Scientist: How does an antibody hold a small helical surface that mixes greasy side chains with charged ones, when covering a charge means stripping away its water? The target is an HTH LuxR-type domain-containing protein from Advenella.

The target sequence is: MINSNPTMMQKMALLTPREKEVLKLLGKGLPNKVVAAMLGVTERTIEAHRAHIFRKMKVRNLVHLLYGCTTLESL

The starting Fv, numbered sequentially along each chain, is: VH: EVQLLESGGRLVQPGGSLTLSCAASGFTFSRYAMSWLRQAPGKGLEWVSGITYSGRFTYYAASVKGRFTISRDNSKNTLYLQMNSLTADDTAVYYCAKVDFNPETDNLRMYWGQGTLVTVSS VL: DIQMTQSPSTLSASVGDRVNITCRASQSVDGYFAWYQQKPGKAPKFLMYKINNLDTGVPSRFSGSGSGTEFTLTISSLQPDDFATYYCQHHGSISLTFGQGTKVEIK

Predicted structure:
Amino acid sequence: MINSNPTMMQKMALLTPREKEVLKLLGKGLPNKVVAAMLGVTERTIEAHRAHIFRKMKVRNLVHLLYGCTTLESL
Amino acid sequence: EVQLLESGGRLVQPGGSLTLSCAASGFTFSRYAMSWLRQAPGKGLEWVSGITYSGRFTYYAASVKGRFTISRDNSKNTLYLQMNSLTADDTAVYYCAKVDFNPETDNLRMYWGQGTLVTVSS
Amino acid sequence: DIQMTQSPSTLSASVGDRVNITCRASQSVDGYFAWYQQKPGKAPKFLMYKINNLDTGVPSRFSGSGSGTEFTLTISSLQPDDFATYYCQHHGSISLTFGQGTKVEIK
Repeated sequence: MINSNPTMMQKMALLTPREKEVLKLLGKGLPNKVVAAMLGVTERTIEAHRAHIFRKMKVRNLVHLLYGCTTLESL
Repeated sequence: EVQLLESGGRLVQPGGSLTLSCAASGFTFSRYAMSWLRQAPGKGLEWVSGITYSGRFTYYAASVKGRFTISRDNSKNTLYLQMNSLTADDTAVYYCAKVDFNPETDNLRMYWGQGTLVTVSS
Repeated sequence: DIQMTQSPSTLSASVGDRVNITCRASQSVDGYFAWYQQKPGKAPKFLMYKINNLDTGVPSRFSGSGSGTEFTLTISSLQPDDFATYYCQHHGSISLTFGQGTKVEIK
């Protein structure tokens, strides 16, 4: 019965080190172009990382991640 | 029912600083993202800042980034906005808002306080 | 960020008139769209989301239409309670962008 819906900590544990870096920058509200430049990759590469992050975090987009997480998933 | 009460708005001189507070009740404050918005006299609505339910992420409009800091204290059900380096362009009624995103409909609905007036004038 | 431009800025009308308020976005909003009503001295009130999903208690004389980059709020028969400023909003990004507003005034 434990964790039938994974906690935020459990979801974050699924992220690769690179995905955690991308998530940190997205959480600051930086546009994809800026994030790509900071990490030395293309915007298309950032879009791919975003898709993986959203899938693992079980959200559809950044607005859902930042505005829509209303469950008590303590970190 | 959602209740949001802003306070701390007053007259300040250009270059001054001010902290706004918003007392929340009628909902589980720690479960919702929050936002500040403003409306200059006779002008439209402008989003200012947002914060995640835990406070882990904060984000700002370009016009205030670097000068304003949003924060929250979930043990006191209170949202804050620290405003520094104020200019006349910051004169507005400031609204505290609960952000309610419905993942089934993708609707984002805001619940607003009544606002607190900040006037930046010499 | 998506820019939202409303027209007209001010609209004078009489009770019973049909009024249309247009909101134009700088790029497609992908359904992340809402309308708010604001009366003087009051906080904005949520009216509807997406194209035409009215909030509970909003009278059926309010309706929405549009697609892509252009959206219209229609009041089929203006009532005294409807004299207010109307704002469109995009919420598909972290920035919650509003149009500049359309003030509906009594003629």

Colleague: All the structures and outcomes here are model predictions, not experimental results.

Scientist: Heavy-chain Ala33, in CDR-H1, packs against target Tyr67. How would the binder fare with Ala33Glu?

Colleague: Likely worse than the starting design. No reliable pose emerges. Glutamate probably crowds a spot suited to a methyl group and buries a charge beside the ring.

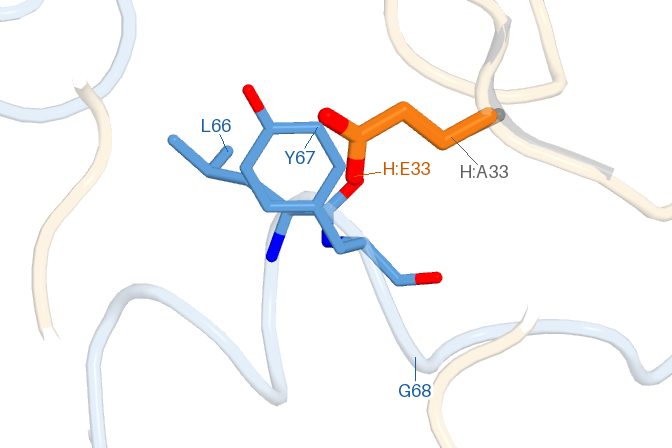
Heavy-chain Ala33Glu laid onto the earlier pose near Leu66, Tyr67 and Gly68, with the old side chain gray, the new one orange and target residues blue. Each close-up shows one of several predicted models, with close polar atoms joined by dashes; the text follows the consensus of the predictions, so the two can differ.

Scientist: Heavy-chain Val99, in CDR-H3, also touches target Tyr67. Should Val99Ala go into affinity maturation?

Colleague: No, it is predicted to undermine binding. The model cannot place this mutant with confidence. Trimming valine's branches plausibly leaves a gap against the tyrosine.

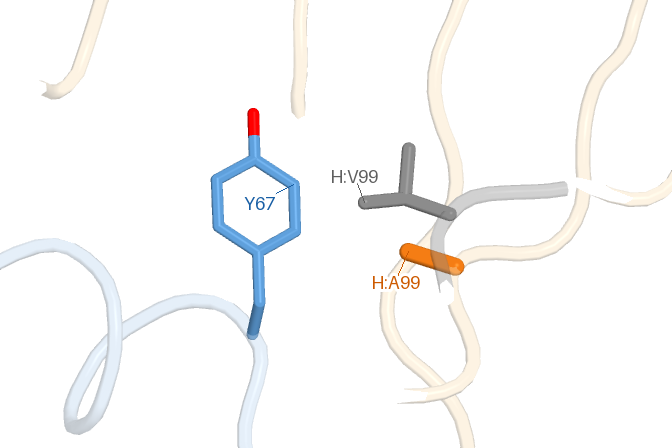
Heavy-chain Val99Ala beside target Tyr67.

Scientist: In CDR-H2, heavy-chain Tyr53 packs on target Cys69 and hydrogen-bonds to the Glu73 backbone, while Ser54 has no steady contact. Would Tyr53Val with Ser54Gly loosen the grip?

Colleague: No, the predicted grip tightens, and this becomes the working design. Val53 rests on target Thr70, and Gly54 makes no lasting contact. A smaller side chain and a more flexible backbone may help the loop settle, but neither mutation can be credited alone.

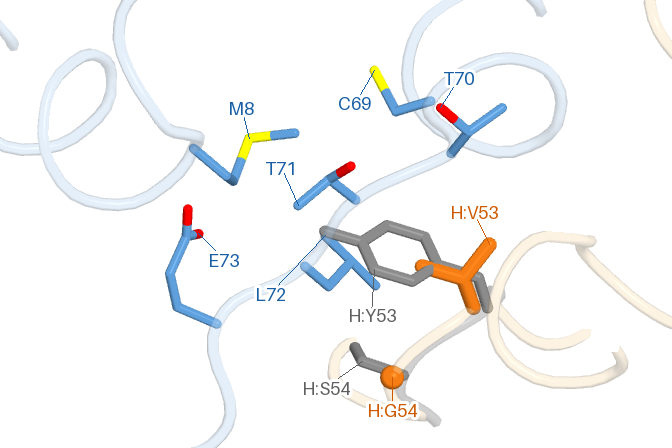
Heavy-chain Tyr53Val and Ser54Gly near target Cys69, Thr70 and Glu73.

Scientist: In that design's CDR-H2, heavy-chain Thr52 touches target Leu66, and Phe57 lies against Leu23, Gly27 and Leu66. Do Thr52Asn and Phe57Tyr together improve binding?

Colleague: No, predicted binding stays about the same, so neither is kept. Asn52 only grazes target Leu66 and Leu72, while Tyr57 covers Gly27, Leu72 and Leu75. Keeping an aromatic ring may let new packing replace the old.

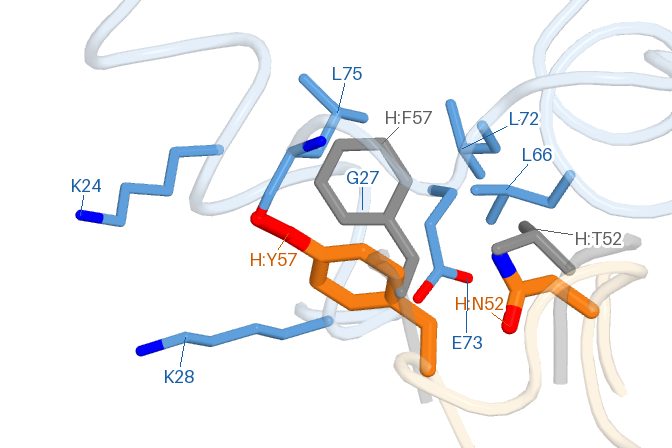
Heavy-chain Phe57Tyr and Thr52Asn near target Gly27, Leu66, Leu72 and Leu75.

Scientist: Heavy-chain Asp106, in CDR-H3, forms a salt bridge with target Arg60, and light-chain Leu96, in CDR-L3, packs on Tyr67. How would Asp106Ile with Leu96Asp fare?

Colleague: Likely far worse than the working design, with no trustworthy pose. One mutation removes the arginine's partner, and the other puts charge into a hydrophobic contact. Either or both could be responsible.

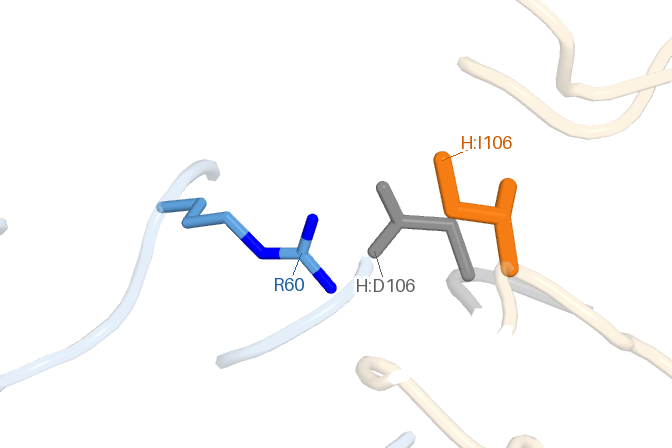
Heavy-chain Asp106Ile beside target Arg60.

Scientist: Should heavy-chain Phe57Thr go into maturation, replacing the ring against target Leu23, Gly27 and Leu66?

Colleague: No, it is predicted to weaken binding greatly, and the placement becomes uncertain. Threonine is probably too short and polar to cover that patch.

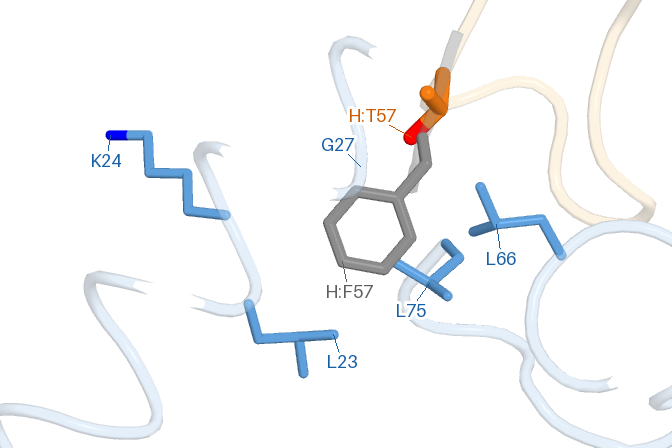
Heavy-chain Phe57Thr near target Leu23, Gly27 and Leu66.

Scientist: Would heavy-chain Thr52Asn alone, changing the contact with target Leu66, cost any grip?

Colleague: No, the expected grip is about the same, and Thr52 stays. Asparagine again just brushes target Leu66 and Leu72, so threonine's packing seems to contribute little. This also suggests that Tyr57 was tolerated in its own right in the earlier pair.

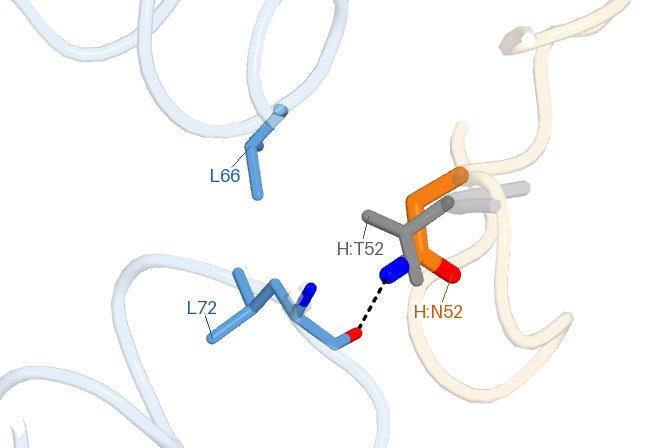
Heavy-chain Thr52Asn near target Leu66 and Leu72.

Scientist: Heavy-chain Pro103, in CDR-H3, packs on target His64, and its backbone hydrogen-bonds to Arg60. Does Pro103Tyr improve binding?

Colleague: No, computed binding is about level, so it is not kept. Tyr103 skims target Lys58 and Val59. Heavy-chain Asp106 loses its salt bridge, and light-chain Ile94 loses its packing on target Tyr67. The contacts don't explain why those losses cost so little, but the bridge may be dispensable.

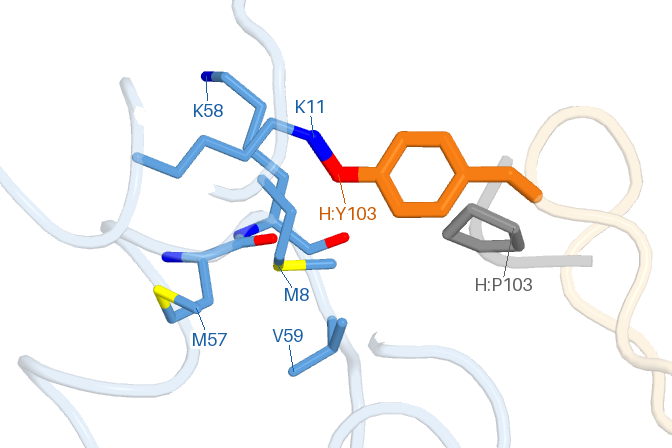
Heavy-chain Pro103Tyr near target Lys58 and Val59, with the old binder laid onto the new pose.

Scientist: How would heavy-chain Phe57Ile fare on the patch of target Leu23, Gly27 and Leu66?

Colleague: Likely worse than the working design. Ile57 still meets target Gly27 and Leu66 but no longer reaches Leu23. Glycine has no side chain, so it leaves a shallow surface that a flat ring may cover better than a branched group.

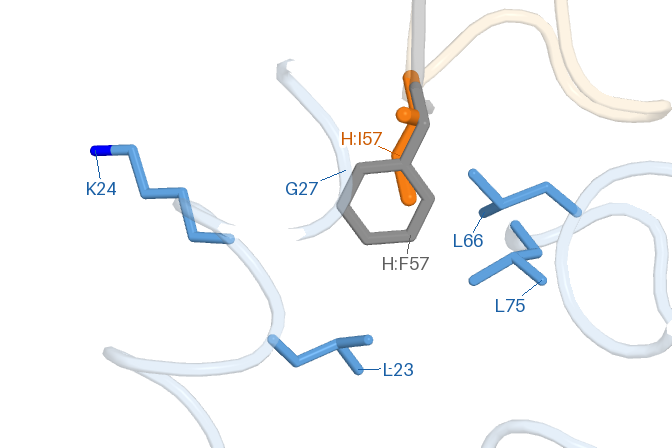
Heavy-chain Phe57Ile near target Leu23, Gly27 and Leu66.

Scientist: Should heavy-chain Phe57Leu, at that same patch, go into maturation?

Colleague: No, the predicted loss is large, and no dependable pose is found. Hydrophobicity alone seems insufficient, since only the aromatic residues hold up here. The contacts don't show why leucine fares worse than isoleucine.

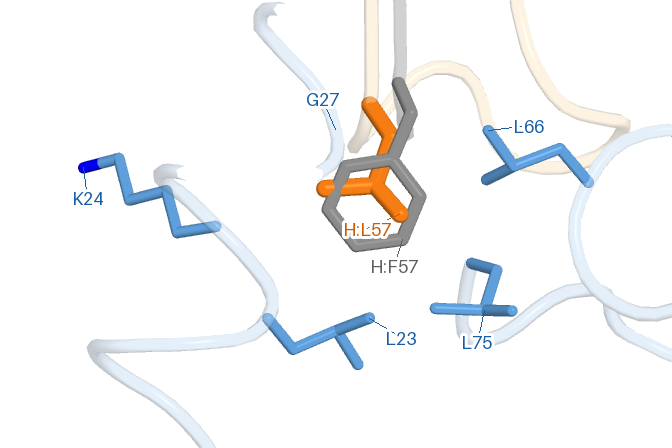
Heavy-chain Phe57Leu near target Leu23, Gly27 and Leu66.

Scientist: Heavy-chain Gly54 has no steady target contact. Would Gly54Val loosen the grip?

Colleague: No, the modelled grip is much the same, and glycine stays. Val54 packs on target Ser74 and Leu75 and forms a backbone-to-backbone hydrogen bond with Leu75. That end of the chain may be mobile, so the cost of ordering it could cancel the gain.

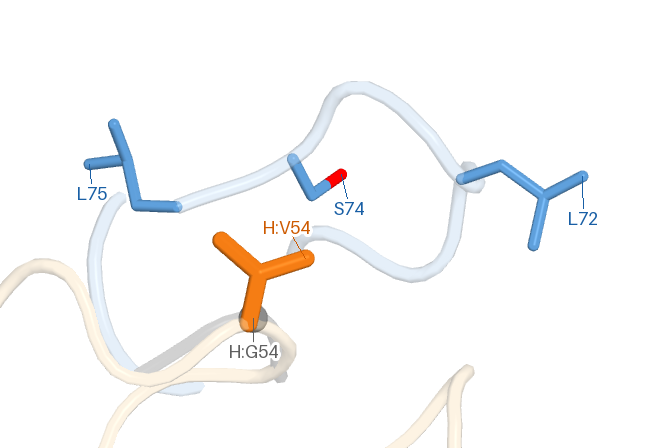
Heavy-chain Gly54Val near target Ser74 and Leu75.

Scientist: Heavy-chain Phe101, in CDR-H3, lies across target Val63, His64, Tyr67 and Gly68, and Thr52 touches Leu66. Do Thr52Val and Phe101Arg together improve binding?

Colleague: No, predicted binding is far worse, without a convincing pose. I suspect the arginine, which trades a broad ring for a positive charge near target Arg60, but this pair cannot separate its effect from the valine's.

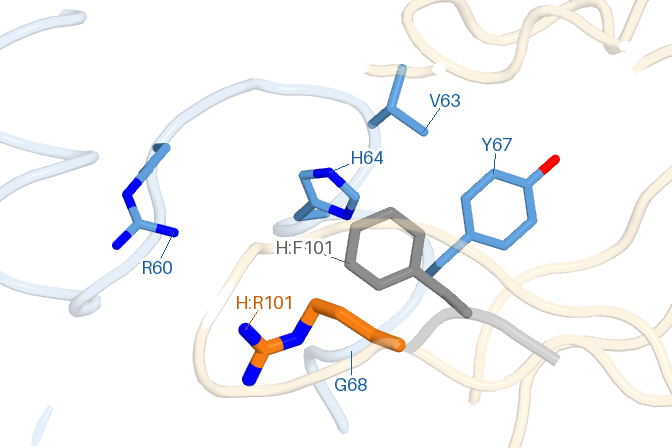
Heavy-chain Phe101Arg near target Arg60, Val63, His64, Tyr67 and Gly68.

Scientist: How would heavy-chain Phe101Glu alone fare against target Val63, His64, Tyr67 and Gly68?

Colleague: Likely far worse than the working design. Again the binder cannot be placed reliably. With mutants of either charge faring badly, the simplest inference is that this stretch of helix favors a broad nonpolar face.

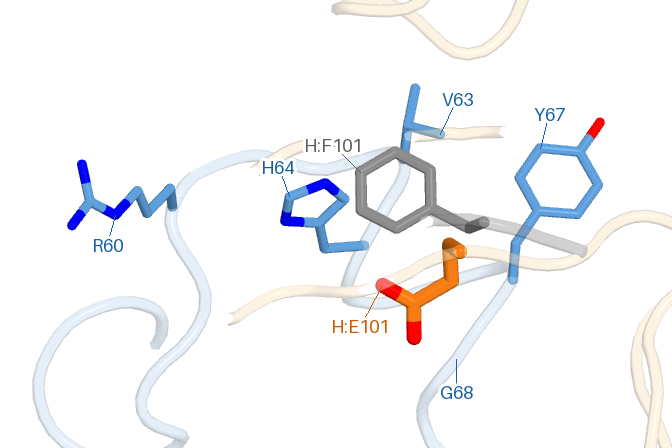
Heavy-chain Phe101Glu near target Val63, His64, Tyr67 and Gly68.

Scientist: Heavy-chain Gly55, in CDR-H2, has no steady contact, and Asp106 pairs with target Arg60. Should Gly55Asn with Asp106His go into maturation?

Colleague: No, the pair is predicted to undermine binding, and its pose is uncertain. Histidine offers the arginine no negative charge, and asparagine may restrict the CDR-H2 turn. The blame cannot be assigned to either alone.

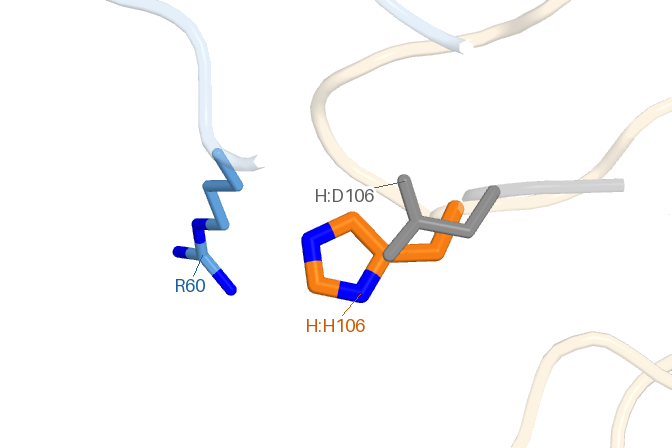
Heavy-chain Asp106His beside target Arg60.

Scientist: Heavy-chain Tyr59, in CDR-H2, packs on target Leu66 and Tyr67. Would Tyr59Trp lose grip?

Colleague: No, the predicted grip tightens greatly, making this the working design. Trp59 keeps both packing contacts and adds a hydrogen bond to target Tyr67. The larger indole probably covers more hydrophobic surface while offering its NH as a donor.

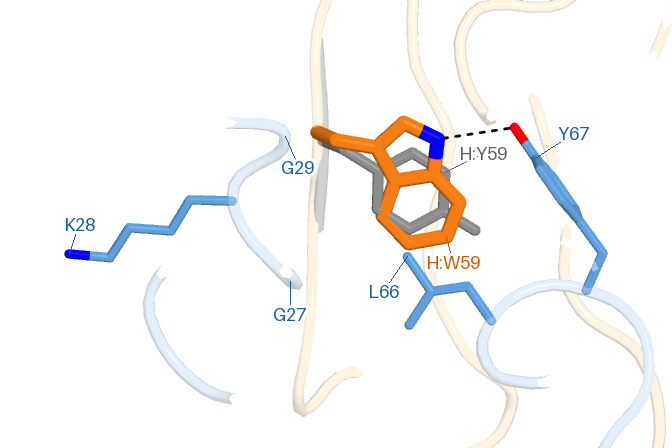
Heavy-chain Tyr59Trp near target Leu66 and Tyr67.

Scientist: Which design comes out best overall?

Colleague: The one carrying heavy-chain Tyr53Val, Ser54Gly and Tyr59Trp. Its predicted binding is far better than the starting design's, though the modelled interface is only moderately confident.

Its sequences are: VH: EVQLLESGGRLVQPGGSLTLSCAASGFTFSRYAMSWLRQAPGKGLEWVSGITVGGRFTWYAASVKGRFTISRDNSKNTLYLQMNSLTADDTAVYYCAKVDFNPETDNLRMYWGQGTLVTVSS VL: DIQMTQSPSTLSASVGDRVNITCRASQSVDGYFAWYQQKPGKAPKFLMYKINNLDTGVPSRFSGSGSGTEFTLTISSLQPDDFATYYCQHHGSISLTFGQGTKVEIK

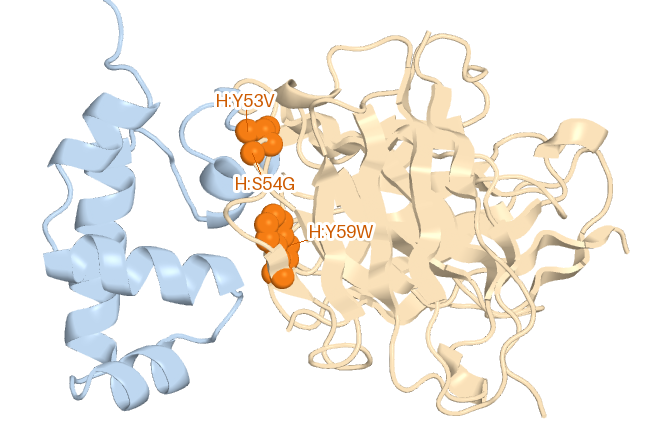
The final complex, with the target pale blue, the binder pale orange and side chains that differ from the start as orange spheres.

Scientist: So what does this target want from a binder?

Colleague: The predictions favor a close hydrophobic enclosure around target Leu66 and Tyr67. On the heavy chain, that means small Ala33, branched Val99, aromatic Phe101 and the indole of Trp59. Heavy-chain Leu108 and light-chain Ile94 and Leu96 complete the packing, though none is varied alone. Heavy-chain position 57 favors an aromatic ring over target Gly27.

Heavy-chain positions 52, 54 and 103 tolerate the substitutions tried singly. In the final model, the backbone of heavy-chain Val53, Gly54 and Gly55 hydrogen-bonds to target Leu75, a contact that could differ if the natural chain continues further. Keeping heavy-chain Asp106 opposite target Arg60 is prudent, although its own contribution is unresolved. Above all, the predictions argue against putting charge beside target Tyr67, shrinking heavy-chain Val99, or giving up the rings at heavy-chain positions 57 and 101.